The target is a YlxR family protein from a Chloroflexota bacterium.

Target sequence: MVLGGARGGPPRKHPVRSCVACRTARDKRELVRIVRTPDRRVVIDPTGRVAGRGAYLCADGSCWKVALQKGTITRALSTQLPPELVEHLNAGPVAREQGLGD

Starting nanobody, numbered sequentially along the chain: DVQLVESGGGLVHPGGSLRLSCAASGRTSSIIAMGWFRQAPGKDREFVAAIRLASGRTYYADSVQGRFTISRDNDKNSVYLQMNSLKPEDTAVYYCAASTDFYPLKYEPSYLYWGRGTQVTVSS

Predicted structure:
Amino acid sequence: MVLGGARGGPPRKHPVRSCVACRTARDKRELVRIVRTPDRRVVIDPTGRVAGRGAYLCADGSCWKVALQKGTITRALSTQLPPELVEHLNAGPVAREQGLGD
Amino acid sequence: DVQLVESGGGLVHPGGSLRLSCAASGRTSSIIAMGWFRQAPGKDREFVAAIRLASGRTYYADSVQGRFTISRDNDKNSVYLQMNSLKPEDTAVYYCAASTDFYPLKYEPSYLYWGRGTQVTVSS
Repeated sequence: MVLGGARGGPPRKHPVRSCVACRTARDKRELVRIVRTPDRRVVIDPTGRVAGRGAYLCADGSCWKVALQKGTITRALSTQLPPELVEHLNAGPVAREQGLGD
Repeated sequence: DVQLVESGGGLVHPGGSLRLSCAASGRTSSIIAMGWFRQAPGKDREFVAAIRLASGRTYYADSVQGRFTISRDNDKNSVYLQMNSLKPEDTAVYYCAASTDFYPLKYEPSYLYWGRGTQVTVSS
């Protein structure tokens, strides 16, 4: 890949992936990866390095209920979702307040 | 990449109470549940209690049901174990643990990260 010219914006420094539910392409840091490992566990993968079949979802939780309704995670992982994952996706991301001076 | 720090252990008389705290720091975004295990001298480490951080759903070992209460404060990346009606058999090192997978929480291999433990001693 040839890098852009001097007047072009910087190339993307991080991989882009698409959310399996909304199909929006985002910086991988804005997504959460869920992985079915070779030993058939289903885990959250914060590094992108866990071996296995993966699916990306928007980290803000906006697409999680749609993904459950449409079965997109089940298809992407080729596995039935553990009840624990279904509960997590219905509850949304772990809520945190950011100390950004609001 | 995730550090868990327990506090609140100590010596207490039977029937007394203690509150344990566990604070998570580092790369905490992958943590979906936290819990407590304990190990008494000469025994295997055993499950005590756990909580799903998103939903707040709780789980307890039969031996502590009704006496111990686990709770969470997600803004502080912390969980707490309120231990009431303590008995000598509750004497153990209590370990905080954090889970990143969607596997049952009473099962020790569900937990990837572990604290160093805090001593709880129930004695006259």

All structures and binding outcomes here are computed, and none is measured.

## Variant 1

How does the starting nanobody respond to L53V in CDR2 and D101Y in CDR3?

It is predicted to bind far worse. Originally, L53 touches target V94 and D101 forms a salt bridge with target R41. Losing that charge pair may matter, but the variant cannot be placed reliably.

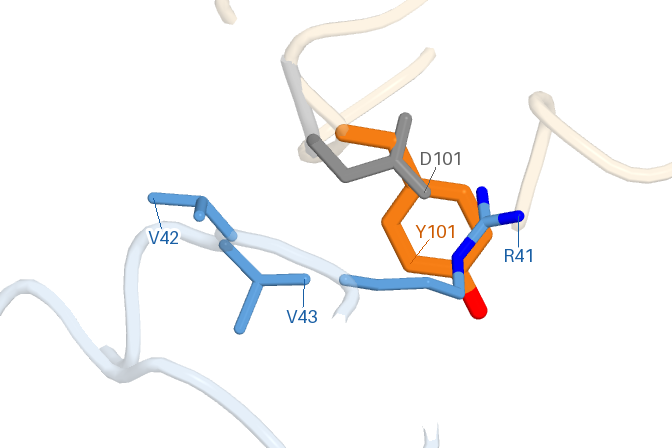
D101Y overlaid on the earlier pose, with the old side chain gray, the new one orange and target R41, V42 and V43 blue. In every panel, a dashed line is a polar contact in that particular model; a bond that most other predictions lack is treated as absent in the text.

## Variant 2

What about R52H and R57W in CDR2, with P109A in CDR3?

The modelled interface deteriorates sharply, leaving no dependable pose. The arginines lie near target E84 and E87, so this acidic patch may prefer positive partners.

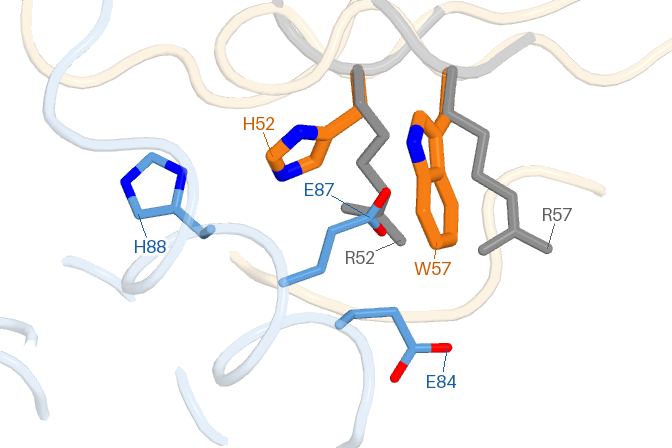
R57W and R52H overlaid on the earlier pose, near target E84, E87 and H88.

## Variant 3

What follows from I31K, S55G and S110F, one in each CDR?

Predicted binding is far weaker, and the new contacts are uncertain. Glycine cannot keep S55's side-chain hydrogen bond to target E87, which is one possible cost.

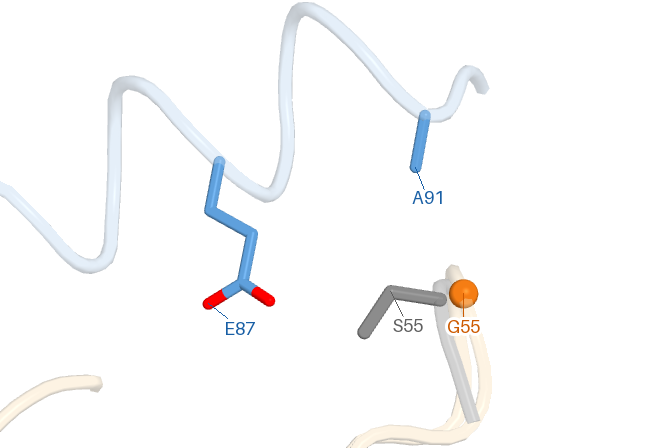
S55G overlaid on the earlier pose, near target E87 and A91.

## Variant 4

How does S29F in CDR1 fare alongside F102P and P104D in CDR3?

This variant is predicted to bind better and becomes the current lead. Where serine had no lasting contact, F29 rests against target V32 and A59, and its backbone hydrogen-bonds to H88. P102 loses a backbone hydrogen bond to target V42 but keeps much of the packing and adds P82. D104 makes no stable contact. Added nonpolar burial may help, though the pose also shifts.

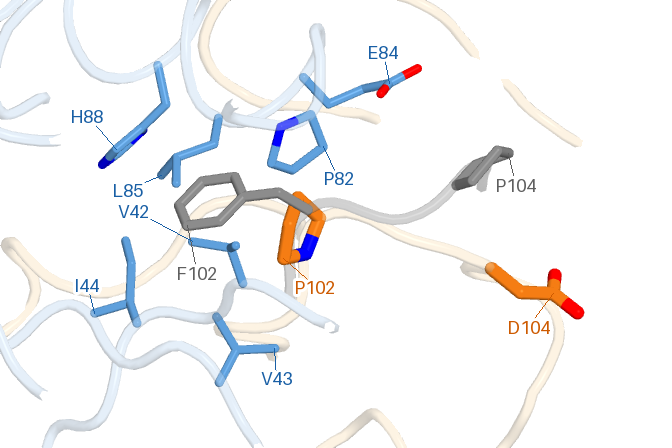
F102P and P104D near target V42, V43, P82 and L85.

## Variant 5

What do G26H and I32Q do in CDR1?

They are computed to be highly unfavorable, with no trustworthy pose. I32 sits against target I44 and H88, where polar glutamine probably fits poorly.

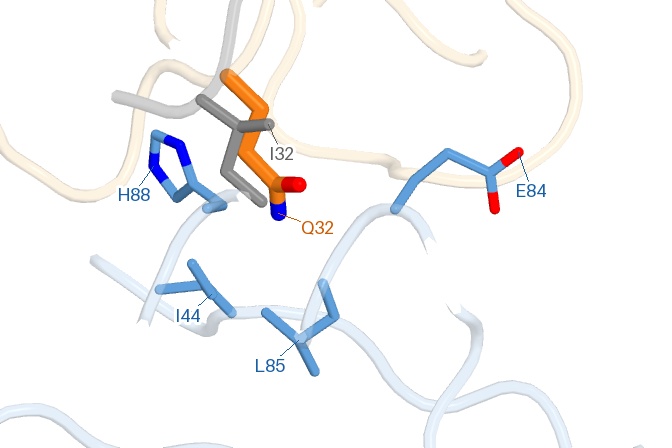
I32Q near target I44 and H88.

## Variant 6

What happens with F29W, A54V and P102I across the three CDRs?

Binding is predicted to diminish greatly. F29 meets target V32 and A59, while P102 nestles against V42, V43 and L85. Larger replacements might crowd these sites, but no reliable structure shows this.

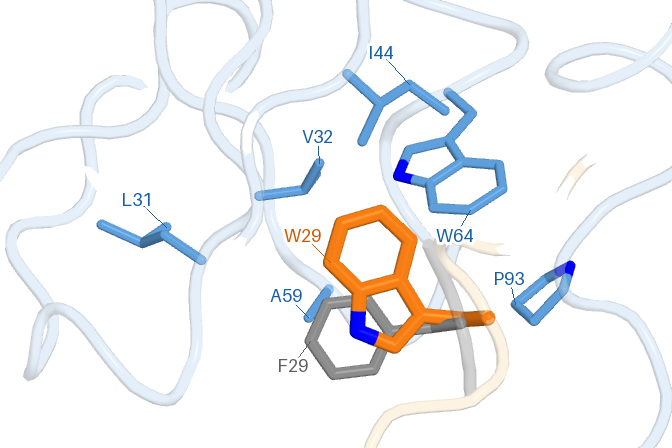
F29W near target V32, A59 and W64.

## Variant 7

How do R52T and A54V in CDR2 combine with Y103M in CDR3?

The nanobody is predicted to bind worse. In a shifted pose, T52 gains a hydrogen bond to target E84 and V54 reaches A91. However, M103 loses tyrosine's contact with target V43 and its hydrogen bond to the V42 backbone, which may outweigh those gains.

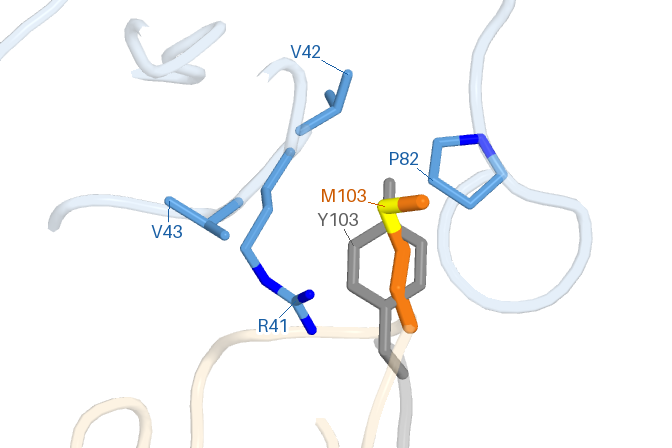
Y103M near target R41, V42, V43 and P82.

## Variant 8

What comes of S30V in CDR1 and L53R in CDR2?

The modelled interface improves, making this the current lead. Serine only grazed target I44 and P46, whereas V30 packs against both, plausibly suiting their nonpolar surface. The pose shifts, with F29 reaching target P93 and R53 only brushing V94.

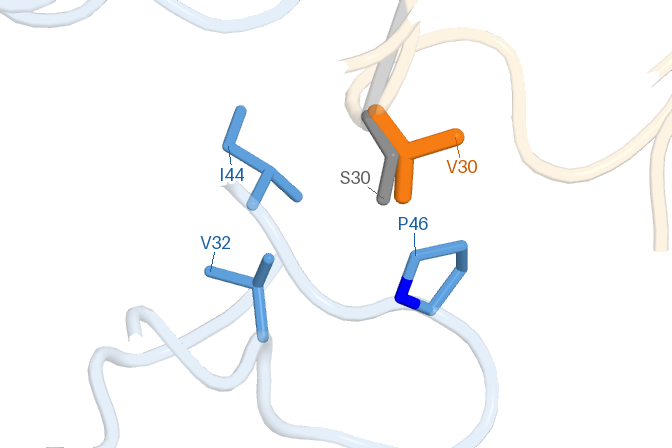
S30V near target V32, I44 and P46.

## Variant 9

Do V30I in CDR1 and Y103K in CDR3 help or hurt?

Together they are predicted to diminish binding greatly. I30 still touches target I44 and P46, but K103 loses tyrosine's hold on R41, V42, V43 and P82, making it the likelier cause.

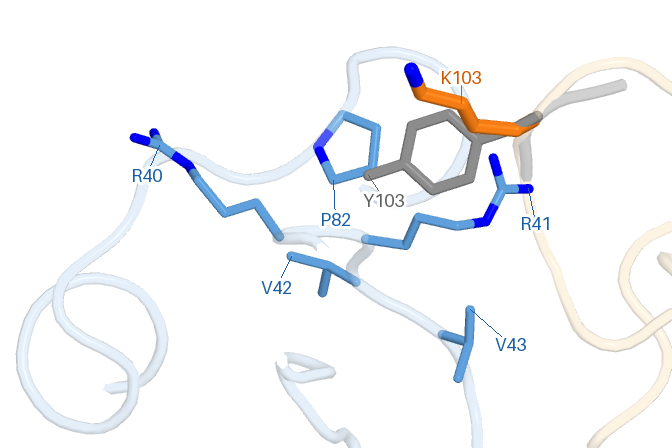
Y103K near target R41, V42, V43 and P82.

## Variant 10

What if I32Y in CDR1 joins D101P and Y103D in CDR3?

Predicted binding is far worse, without a credible pose. The mutations remove D101's salt bridge to target R41 and Y103's aromatic packing, while Y32 may be too bulky beside target I44.

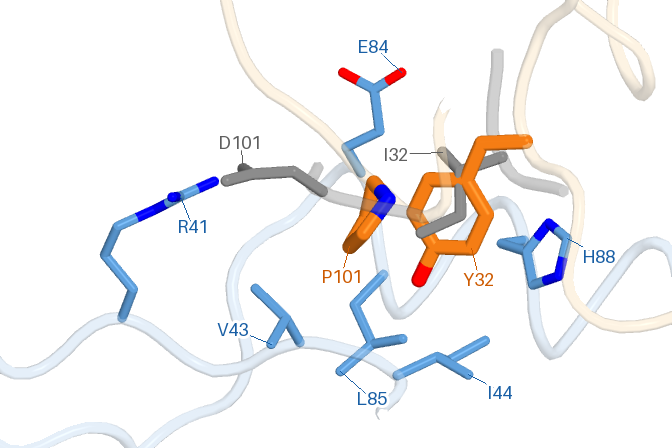
I32Y and D101P near target R41, V43, I44 and H88.

## Variant 11

How does I32V in CDR1 fare with T100F and D104G in CDR3?

The modelled interface deteriorates greatly. The shorter V32 no longer reaches target I44, and F100 keeps threonine's packing but loses its hydrogen bonds to the I44 backbone. A looser grip there probably contributes.

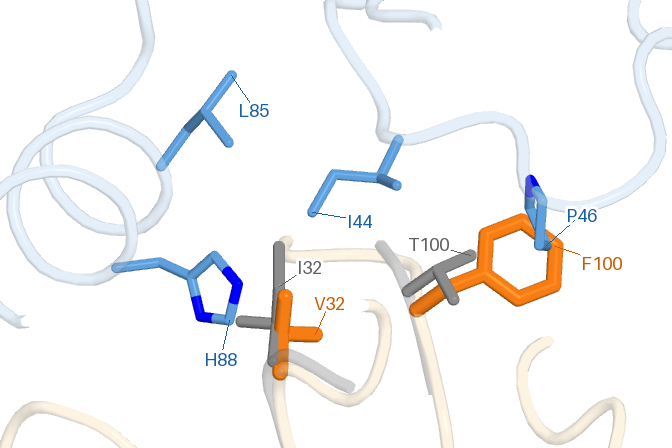
T100F and I32V near target I44, P46 and H88.

## Variant 12

What results from V30Y and I31T in CDR1, plus D101Y in CDR3?

The combination is computed to be very unfavorable. Y30 gains a hydrogen bond to the target L31 backbone, and D104 takes over the salt bridge to R41. R57 and P102 lose contacts with target E84, but these mixed changes do not clearly explain so large a drop.

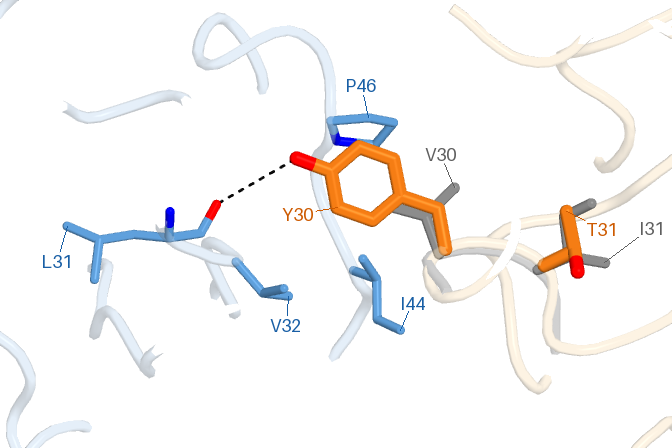
V30Y and I31T near target L31, V32, I44 and P46.

## Variant 13

What do D101S, L105F and Y107K do in CDR3?

They are predicted to boost binding, and this becomes the current lead. D104 replaces D101 as the partner of target R41, F105 adds packing against E84, and K107 makes no lasting contact. R52 gains a salt bridge to target E87 as R57 loses one to E84. The benefit may come from adding contact while keeping R41 paired.

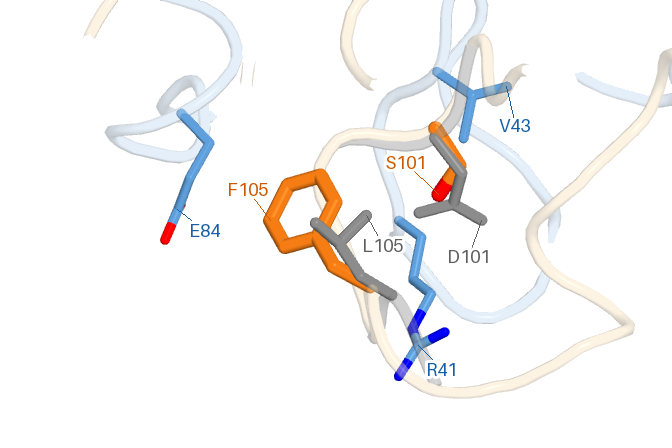
D101S and L105F near target R41, V43 and E84.

## Variant 14

How about R27K in CDR1 and Y103F in CDR3?

This variant is predicted to bind more weakly. K27 loses arginine's hydrogen bonds to the backbone of target R29 and L31. F103 retains most packing but lacks the hydroxyl that bonds to target V42. Both mutations look conservative, yet remove specific hydrogen bonds.

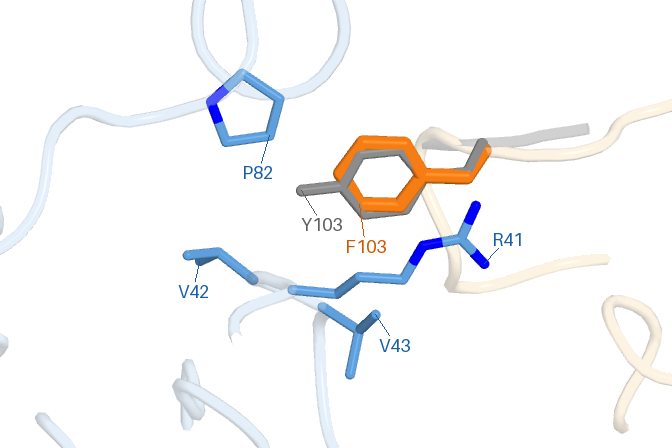
Y103F near target R41, V42, V43 and P82.

## Variant 15

What happens when F29N and I32V in CDR1 accompany S101D in CDR3?

Computed binding is far worse. N29 hydrogen-bonds to the target A59 backbone but gives up packing against V32 and A59, while binder V32 again loses target I44. D101's restored salt bridge to target R41 apparently cannot compensate.

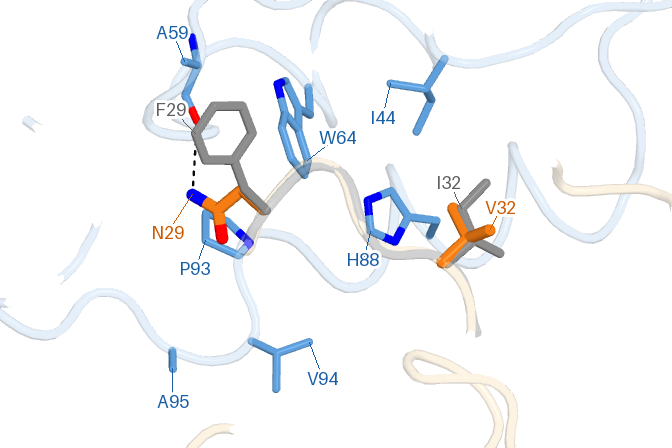
F29N and I32V near target I44, A59, H88 and P93.

## Variant 16

Are D104P, F105M and Y113D in CDR3 favorable or unfavorable?

They are computed to be strongly unfavorable. P104 loses the salt bridge to target R41, M105 the packing against E84, and D113 the contact with P46. Any of these losses could contribute.

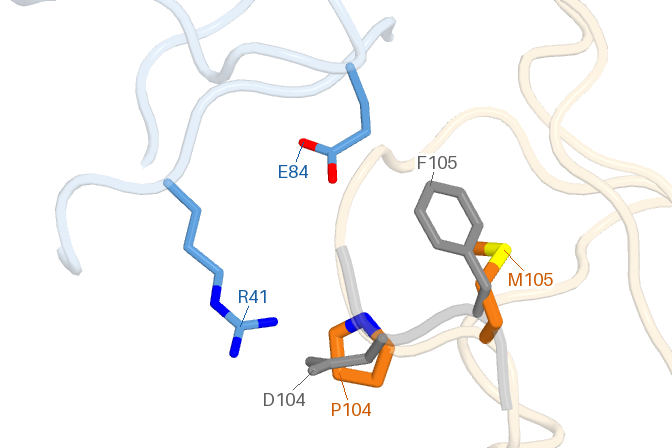
D104P and F105M near target R41 and E84.

## Variant 17

What follows from R53W in CDR2 with P102F and F105P in CDR3?

The nanobody is predicted to bind far more weakly, and its placement is uncertain. In the current lead, R53 touches target A95, and P102 and F105 both meet E84. Moving a proline may distort CDR3, since the starting design accommodates F102.

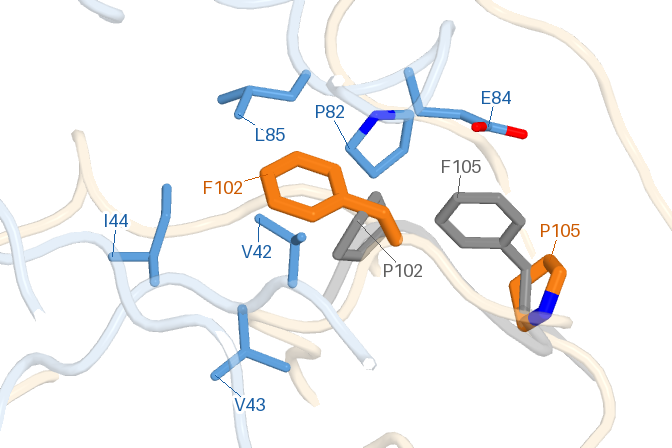
P102F and F105P near target V42, P82, E84 and L85.

## Variant 18

How do I31V in CDR1 and Y103L in CDR3 fare?

The modelled interface deteriorates severely. Position 31 only skims target H88 either way, whereas L103 loses tyrosine's broad packing and its hydrogen bond to target V42. Hydrophobicity alone seems insufficient here.

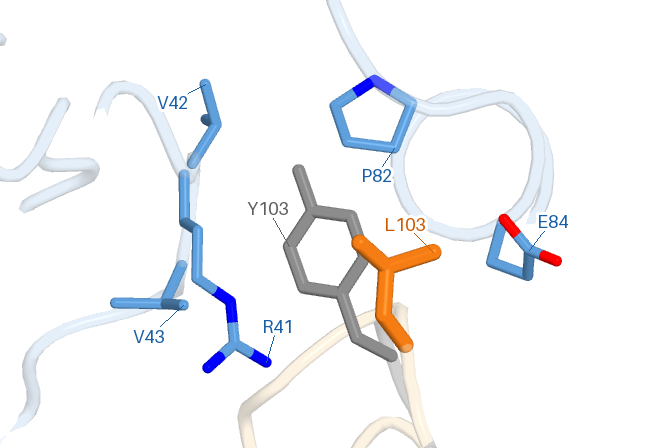
Y103L near target R41, V42, V43 and P82.

## Variant 19

What comes of I31S, R53Y and Y113E, one in each CDR?

They are predicted to diminish binding sharply. S31 remains peripheral, Y53 trades target A95 for V94, and E113 loses the packing against P46. Framework N74 also loses its hydrogen bond to target A95, so the cost may be shared.

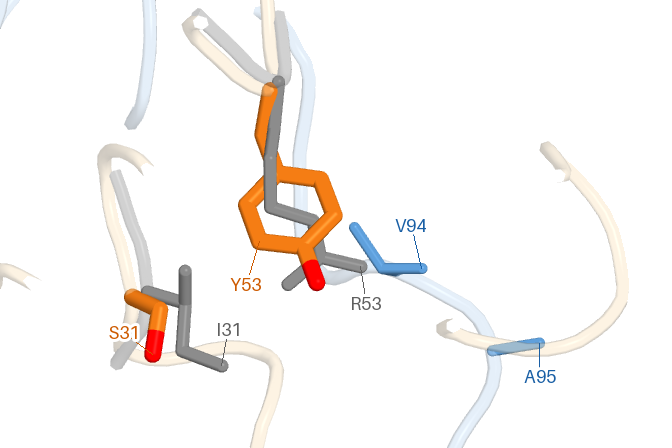
R53Y and I31S near target V94 and A95.

## What the target wants

Variant 13 is the best overall and is predicted to bind far better than the start. It carries S29F, S30V, L53R, D101S, F102P, P104D, L105F and Y107K.

Final sequence: DVQLVESGGGLVHPGGSLRLSCAASGRTFVIIAMGWFRQAPGKDREFVAAIRRASGRTYYADSVQGRFTISRDNDKNSVYLQMNSLKPEDTAVYYCAASTSPYDFKKEPSYLYWGRGTQVTVSS

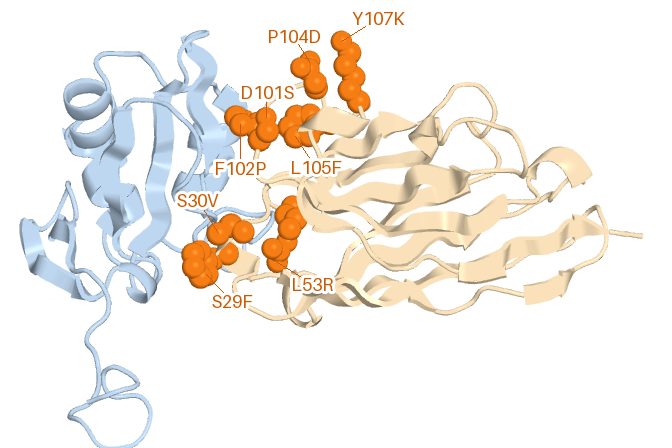
The final complex, with the target pale blue, the binder pale orange and side chains that differ from the start as orange spheres.

The predictions favor nonpolar CDR1 side chains: F29 against target V32, A59 and P93, V30 against target I44 and P46, and I32 against target I44 and H88. In CDR3, they favor P102 and Y103 over target V42, V43 and P82, with aromatic F105 and Y113 meeting target E84 and P46, respectively.

They also favor hydrogen bonds from binder R27, T100 and Y103 to the target backbone, an acidic partner for target R41, and a basic one, R52, for target E84 and E87.

The predictions argue against replacing binder Y103, shortening I32, or putting polar residues at 29 or 32 and acids at 113. Because every variant combines mutations, these single-position preferences remain inferences.